Edits to an antibody Fv against the DRBM domain of viral protein A464R

The surface covered by the binder lay mainly on the β-strands of the DRBM domain of putative protein A464R from Paramecium bursaria Chlorella virus 1, where hydrophobic and charged side chains sat close together. All structures and outcomes were computed, and none was checked by experiment.

Target sequence: NYKDRLLKHTRKVELPRPEFVSVFEKGGANPSFIVDVVINGQKISTGTGKSRKDAEQNASKIALHTMGV

Starting Fv: VH: QVQLVQSGAEVKKPGASVKVSCKASGYTFTNYAMNWVRQAPRQGLEWMGMIYPDKGVTRYAQKFKDRVTMTRDTSTSTVYMELSSLRSEDTAVYYCARAGGDPEFHALDYWGQGTLVTVSS VL: DIVMTQTPLSLSVTPGQPASISCRSSESFLIFGEFTLLYWYLHKPGQPPQLLIYLASNRASGVPDRFSGSGSGTDFTLKISRVEAEDVGVYYCMQDGITQNTFGGGTKVEIK

Predicted starting complex, target first:
Amino acid sequence: NYKDRLLKHTRKVELPRPEFVSVFEKGGANPSFIVDVVINGQKISTGTGKSRKDAEQNASKIALHTMGV
Amino acid sequence: QVQLVQSGAEVKKPGASVKVSCKASGYTFTNYAMNWVRQAPRQGLEWMGMIYPDKGVTRYAQKFKDRVTMTRDTSTSTVYMELSSLRSEDTAVYYCARAGGDPEFHALDYWGQGTLVTVSS
Amino acid sequence: DIVMTQTPLSLSVTPGQPASISCRSSESFLIFGEFTLLYWYLHKPGQPPQLLIYLASNRASGVPDRFSGSGSGTDFTLKISRVEAEDVGVYYCMQDGITQNTFGGGTKVEIK
């Protein structure tokens, strides 16, 4: 669970709690979600998916990679 | 049809604050982030920051972070940008601009008409 | 911060002739997910800016096919295959990065 890993990592290194914020949401037959991970007012990553949960997982995966984790 | 309608022009003295509004219509307000961009006379476009309306989370350009506050009112589908401690170099046209979604990913797809703020003694 | 440098600062073009605008970033910037977050906007006199190109190479809805974007890494180009009178204005590239969004300095296009 990449989201849990990101939350644990940020606590470990004493960064502020990540905010998972929706840039775009579309439901229905062809759902699309875009989520930014924001820490300390800075965008760390962007993830997309067919659900909010998937977009958050993908954004967390990218954030961990960017941070070298 | 997407529309972003901004408040009218303002004249301010140095040291004052200004609060510009941007009312959105034609789309689900909380599903799209909103940016603020300005242009001073004879200058280029300058990104000031943005707000994610569902939670009210903001990101500010470093240049403005100590003087700008962006807020929203989801009941009226309106975002606000307040700039304090105004200087003459803050004279500019201020634009709100919506961040697009799939497939445009963060592109500023719709812009307000602009609000002229003049700061003079 | 990533600095976006546009060249030239201005162009004076005979109608029907091509134009090319360069945008160069000070750093190779990260592509979040699968995308190059590089955008082109046109600011015509008396109008708000309008989106031309998103994700380096895709035309926005309603933008004529004489406009094309290309590039990767640090070097990006906007081309107009045949400049028309309605293309007059200032063109800006913009990056959407992790620290903040940054516009290039602009390229003014005029008709000769």

Binder residues carry H: (heavy) or L: (light), and target residues have no prefix. Numbering is sequential along each chain and follows no antibody scheme.

Initially, H:N31 and H:A33 hydrogen-bonded to the backbone of E25 and V23, H:Y52 and H:H106 both hydrogen-bonded to D36, and L:D96 formed a salt bridge with K43. Each mutant was compared with its parent, the best design so far.

H:N31->S/H:G101->Y/H:F105->P ranked far worse and could not be placed reliably on the target. In the parent, H:F105 in CDR-H3 lay against I34 and T48. Proline probably sacrificed that packing and constrained the loop, although the other edits may have contributed.

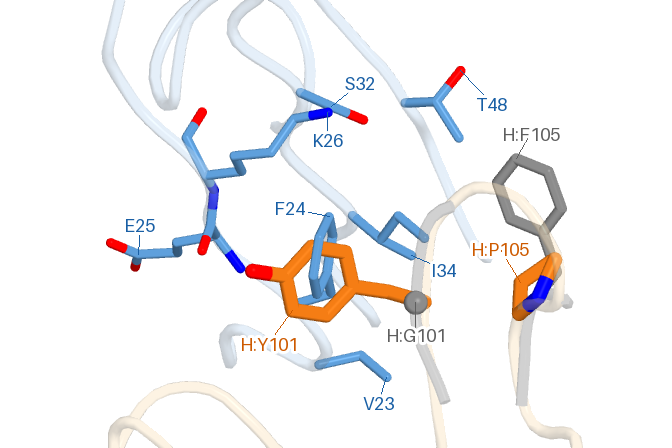
H:F105->P/H:G101->Y on the parent's pose near F24, I34 and T48, with old side chains gray, new ones orange and target residues blue. Here and below, any dashes link polar atoms that lie close in one sampled model; the text counts only contacts that most of the models share.

The calculation strongly disfavored H:K55->W/H:F105->Q, leaving its binding mode uncertain. Tryptophan could not readily mimic the hydrogen bond from H:K55 to the F20 backbone, and polar glutamine was presumably a poor partner for I34.

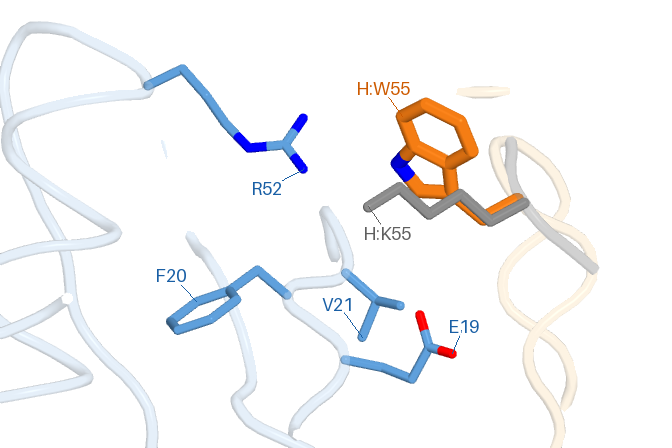
H:K55->W on the parent's pose, beside F20, V21 and R52.

H:N31->E/H:F105->D/L:G33->R was predicted to bind much more weakly. No dependable complex emerged, but the parent's geometry suggested two liabilities: glutamate beside the acidic E25, and aspartate against the hydrophobic I34.

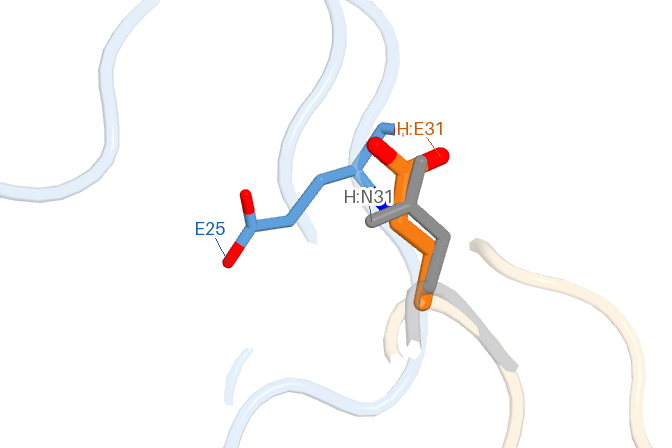
H:N31->E on the parent's pose, next to E25.

H:A33->Y/H:D102->Q ranked far worse, with no well-defined pose. A bulky ring may have disturbed the backbone pairing of H:A33 with V23, while the longer glutamine may have upset the hydrogen bond from H:D102 to S32.

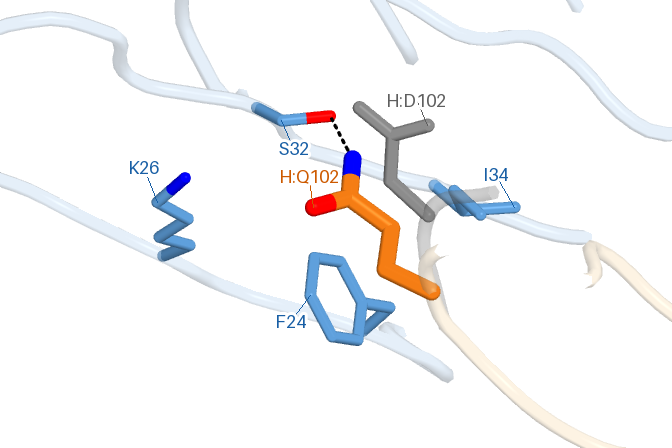
H:D102->Q with F24, S32 and I34.

H:G101->D/L:G33->N ranked better and became the parent. H:G101 had only grazed F24 and I34, whereas aspartate rested against F24. L:N33 made no persistent contact, where glycine had brushed I62. Elsewhere, H:K55, H:V57 and H:F105 gained packing on V21, V38 and T46, respectively, and H:D54 no longer sat near the like charge of E25, although H:Y52 lost V23. Fuller packing and less repulsion plausibly explained the gain, but neither edit was tested alone.

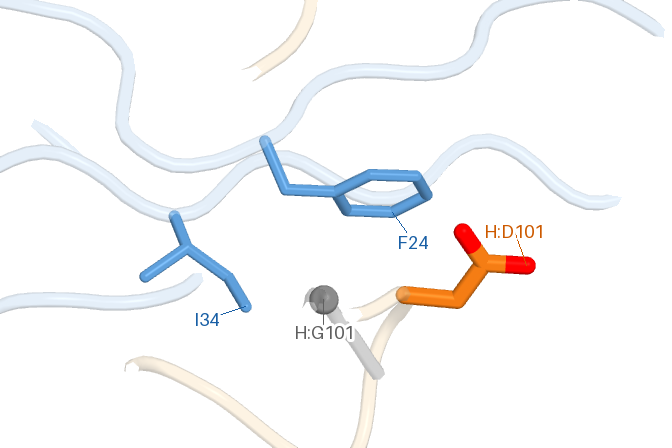
H:G101->D beside F24 and I34.

H:D101->G/L:F32->D was predicted to be severely damaging. Restoring glycine loosened the contact with F24, and H:D54 again approached E25. L:F32, which in this parent lay against I62 and H65, became an aspartate that hardly reached I62. Either loss of packing could have mattered.

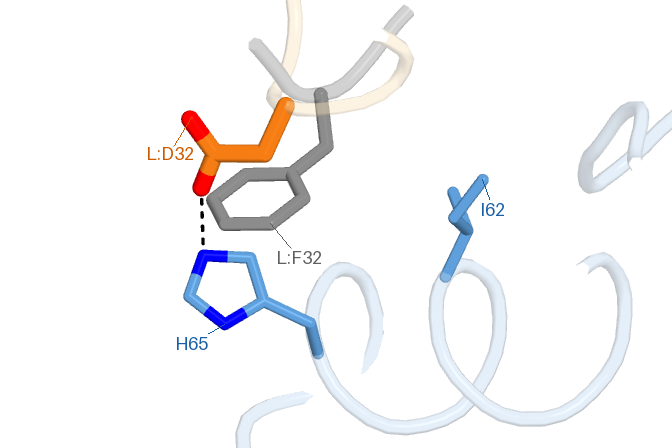
L:F32->D near I62 and H65.

Much weaker binding was predicted for H:R59->L/L:F32->W. Leucine kept V38 and G41 but exchanged K43 for Q42, removing a close approach of positive charges. Tryptophan kept H65 and traded I62 for T66. These modest shifts did not explain so large a penalty.

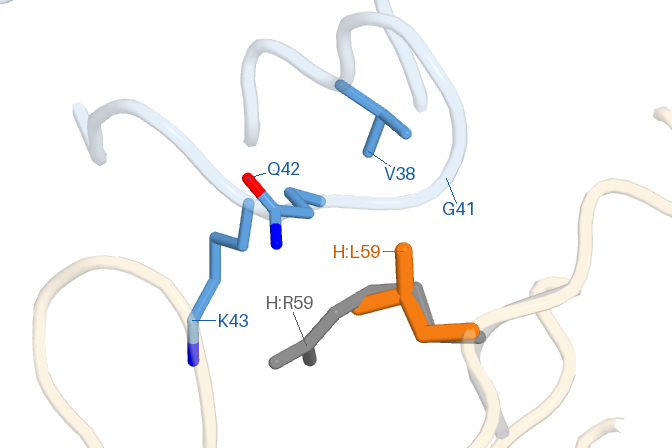
H:R59->L among V38, G41, Q42 and K43.

H:D54->L/H:G100->D/L:T99->A ranked far worse and gave no trustworthy structure. Leucine could not make the side-chain hydrogen bonds that H:D54 offered S22, and replacing H:G100, at the edge of F24, may have strained CDR-H3.

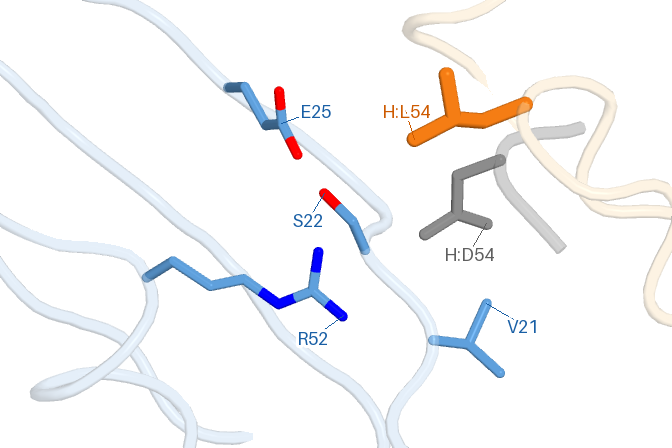
H:D54->L near S22, E25 and R52.

H:K55->N/L:F32->N was strongly disfavored by the calculation. The shorter H:N55 escaped the like charge of R52 but lost the F20 hydrogen bond and most contact with V21. L:N32 kept I62 but lost H65. New packing elsewhere on V23 and S45 apparently did not compensate.

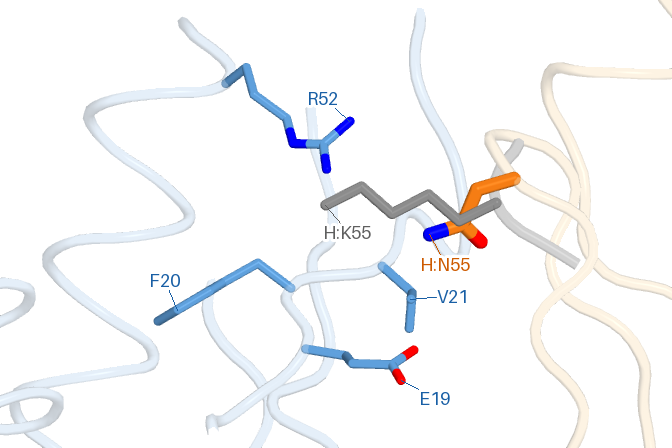
H:K55->N with E19, F20, V21 and R52.

For H:N31->M/H:R59->G/H:H106->I, predicted binding was far weaker and the pose unresolved. Isoleucine could not reproduce the hydrogen bond from H:H106 to D36, glycine had no side chain to cover V38, G41 and K43, and methionine lacked the amide that had faced the E25 backbone.

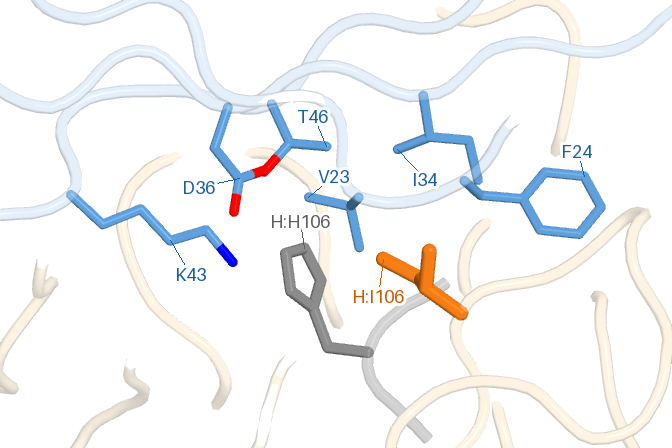
H:H106->I near V23, D36 and T46.

H:Y52->V/H:G100->Y ranked far worse, without a reliable placement. H:Y52 had covered V21 and V38 while hydrogen-bonding to D36, a double role that valine could not fill. Tyrosine may also have crowded the space near F24.

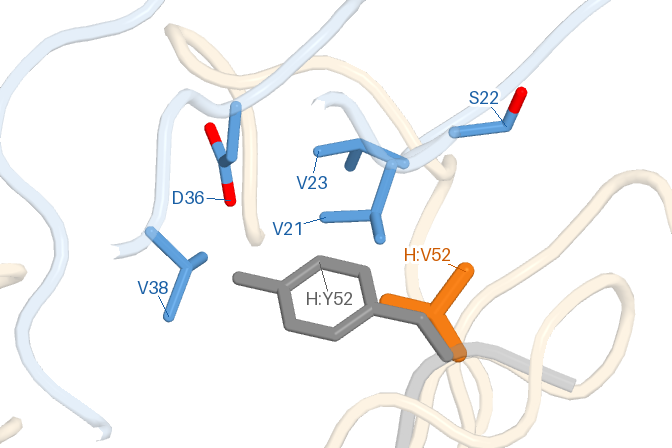
H:Y52->V on the parent's pose, facing V21, D36 and V38.

The calculation heavily disfavored H:N31->T/L:G97->R and settled on no clear pose. Both original residues had made backbone hydrogen bonds, H:N31 with E25 and L:G97 with K43. Branched threonine may have distorted the former, while arginine would have brought bulk and positive charge toward K43.

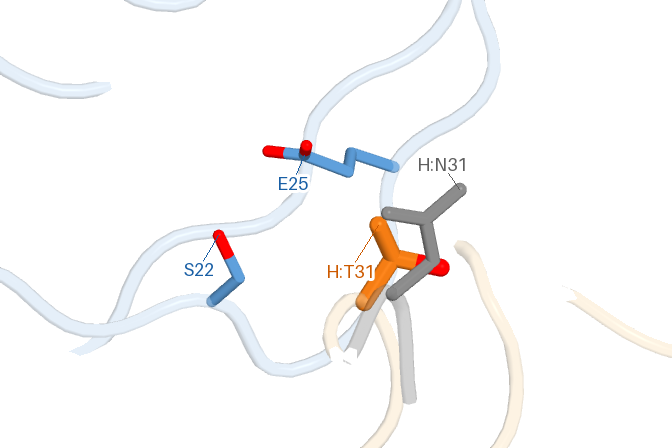
H:N31->T on the parent's pose, near S22 and E25.

H:Y52->R/H:T58->K was predicted to be highly damaging, and its pose was uncertain. Arginine could in principle pair with D36, but probably replaced the aromatic ring poorly over V21 and V38. H:T58 had only skimmed G41.

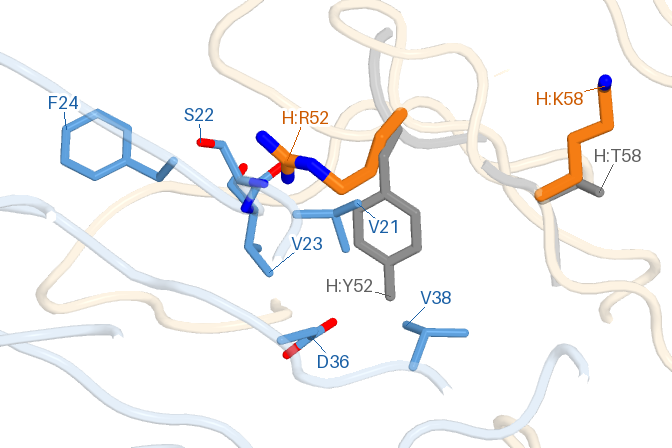
H:Y52->R/H:T58->K on the parent's pose, with V21, D36 and V38.

H:Y32->P/H:D54->S/H:K55->V ranked far worse and yielded no credible complex. The mutant put at risk both the aromatic contact of H:Y32 with F24 and the hydrogen bonds from H:D54 and H:K55 to S22 and F20, so no single cause could be assigned.

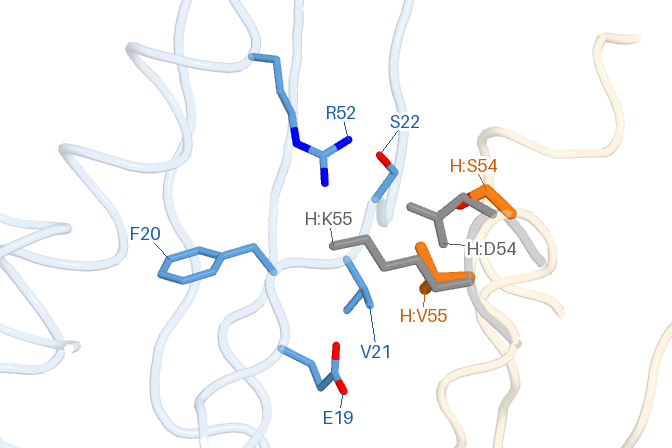
H:K55->V/H:D54->S on the parent's pose, along F20, V21 and S22.

H:Y32->E/L:I98->L was predicted to bind far more weakly. Glutamate still touched F24, and leucine preserved the backbone pairing with K43, but L:F32 lost I62 and L:G97 lost its hydrogen bond to K43. A carboxylate was plausibly a poorer neighbor for F24 than an aromatic ring.

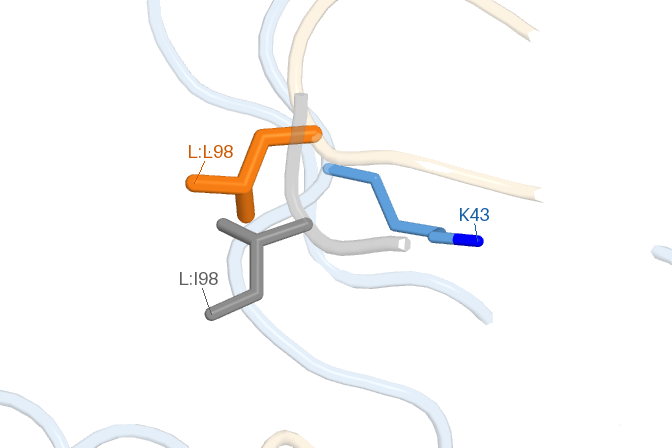
L:I98->L beside K43.

H:A99->F/H:D102->Y was strongly disfavored by the calculation. Phenylalanine settled against V23, which alanine had scarcely reached, but H:Y102 lost the S32 hydrogen bond and most contact with F24. Neighboring binder residues also lost packing on V21, V38 and T46, suggesting that the added bulk unsettled the interface despite gains on V23 and K43.

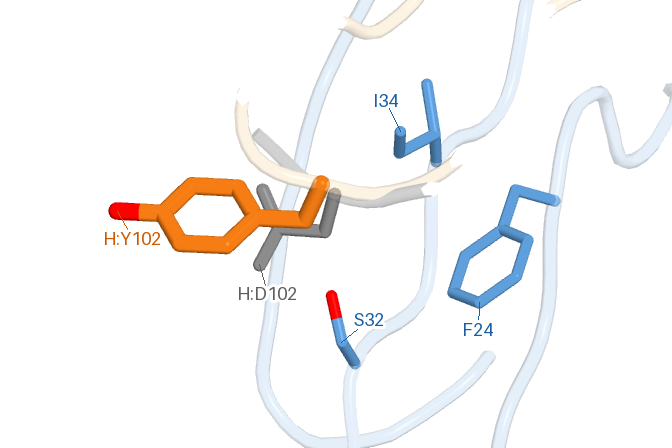
H:D102->Y near F24, S32 and I34.

H:P53->V/H:D109->E/L:I98->R was predicted to be advantageous and was carried forward. Neither heavy-chain position contacted the target consistently before or after, and L:R98 retained the backbone pairing with K43. H:D54 gained packing on V21, while H:V57 lost V38, L:F32 lost I62 and L:G97 lost its bond to K43. The contacts did not clearly explain the gain. The two light-chain losses had also occurred in H:Y32->E/L:I98->L, suggesting that they alone had not caused that mutant's decline.

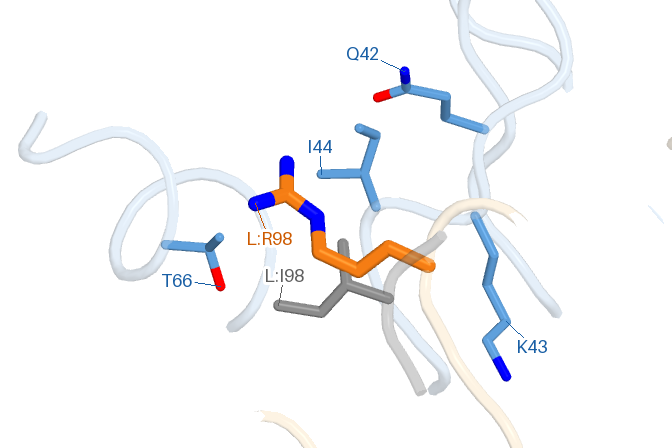
L:I98->R with Q42, K43, I44 and T66.

This mutant was the overall best and ranked far better than the starting Fv. It carried H:P53->V/H:G101->D/H:D109->E/L:G33->N/L:I98->R.

Final Fv: VH: QVQLVQSGAEVKKPGASVKVSCKASGYTFTNYAMNWVRQAPRQGLEWMGMIYVDKGVTRYAQKFKDRVTMTRDTSTSTVYMELSSLRSEDTAVYYCARAGDDPEFHALEYWGQGTLVTVSS VL: DIVMTQTPLSLSVTPGQPASISCRSSESFLIFNEFTLLYWYLHKPGQPPQLLIYLASNRASGVPDRFSGSGSGTDFTLKISRVEAEDVGVYYCMQDGRTQNTFGGGTKVEIK

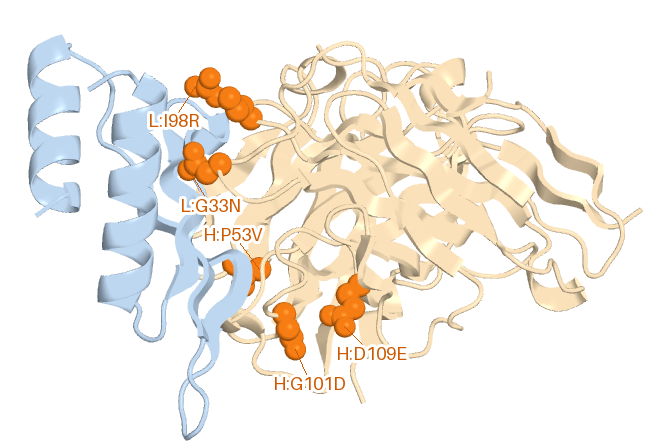
The final complex, with the target pale blue, the binder pale orange and side chains differing from the start as orange spheres.

Overall, the predictions favored a binder that paired with the target's strand backbone, through H:N31 at E25, H:A33 at V23 and L:R98 at K43. Aromatic side chains covered the hydrophobic patches: H:Y32 on F24, H:Y52 on V21 and V38, and H:F105 on I34 and the adjacent T46 and T48. Polar groups had matched partners, with H:Y52 and H:H106 bonding to D36, H:D102 to S32 and the long H:K55 to the F20 backbone. Acidic H:D54 engaged S22 and R52, and L:D96 paired with K43.

Because every mutant combined edits, preferences at single positions remained inferences. The favored mutants kept this core and changed side chains at its margins, including a small aspartate at H:101 beside F24. The predictions disfavored combinations that removed the aromatic rings, replaced hydrogen-bonding side chains, or put bulky residues at small positions such as H:A33, H:G100 and L:G97. Those that relieved a like-charge contact at H:K55 or H:R59 while giving up existing packing were disfavored as well.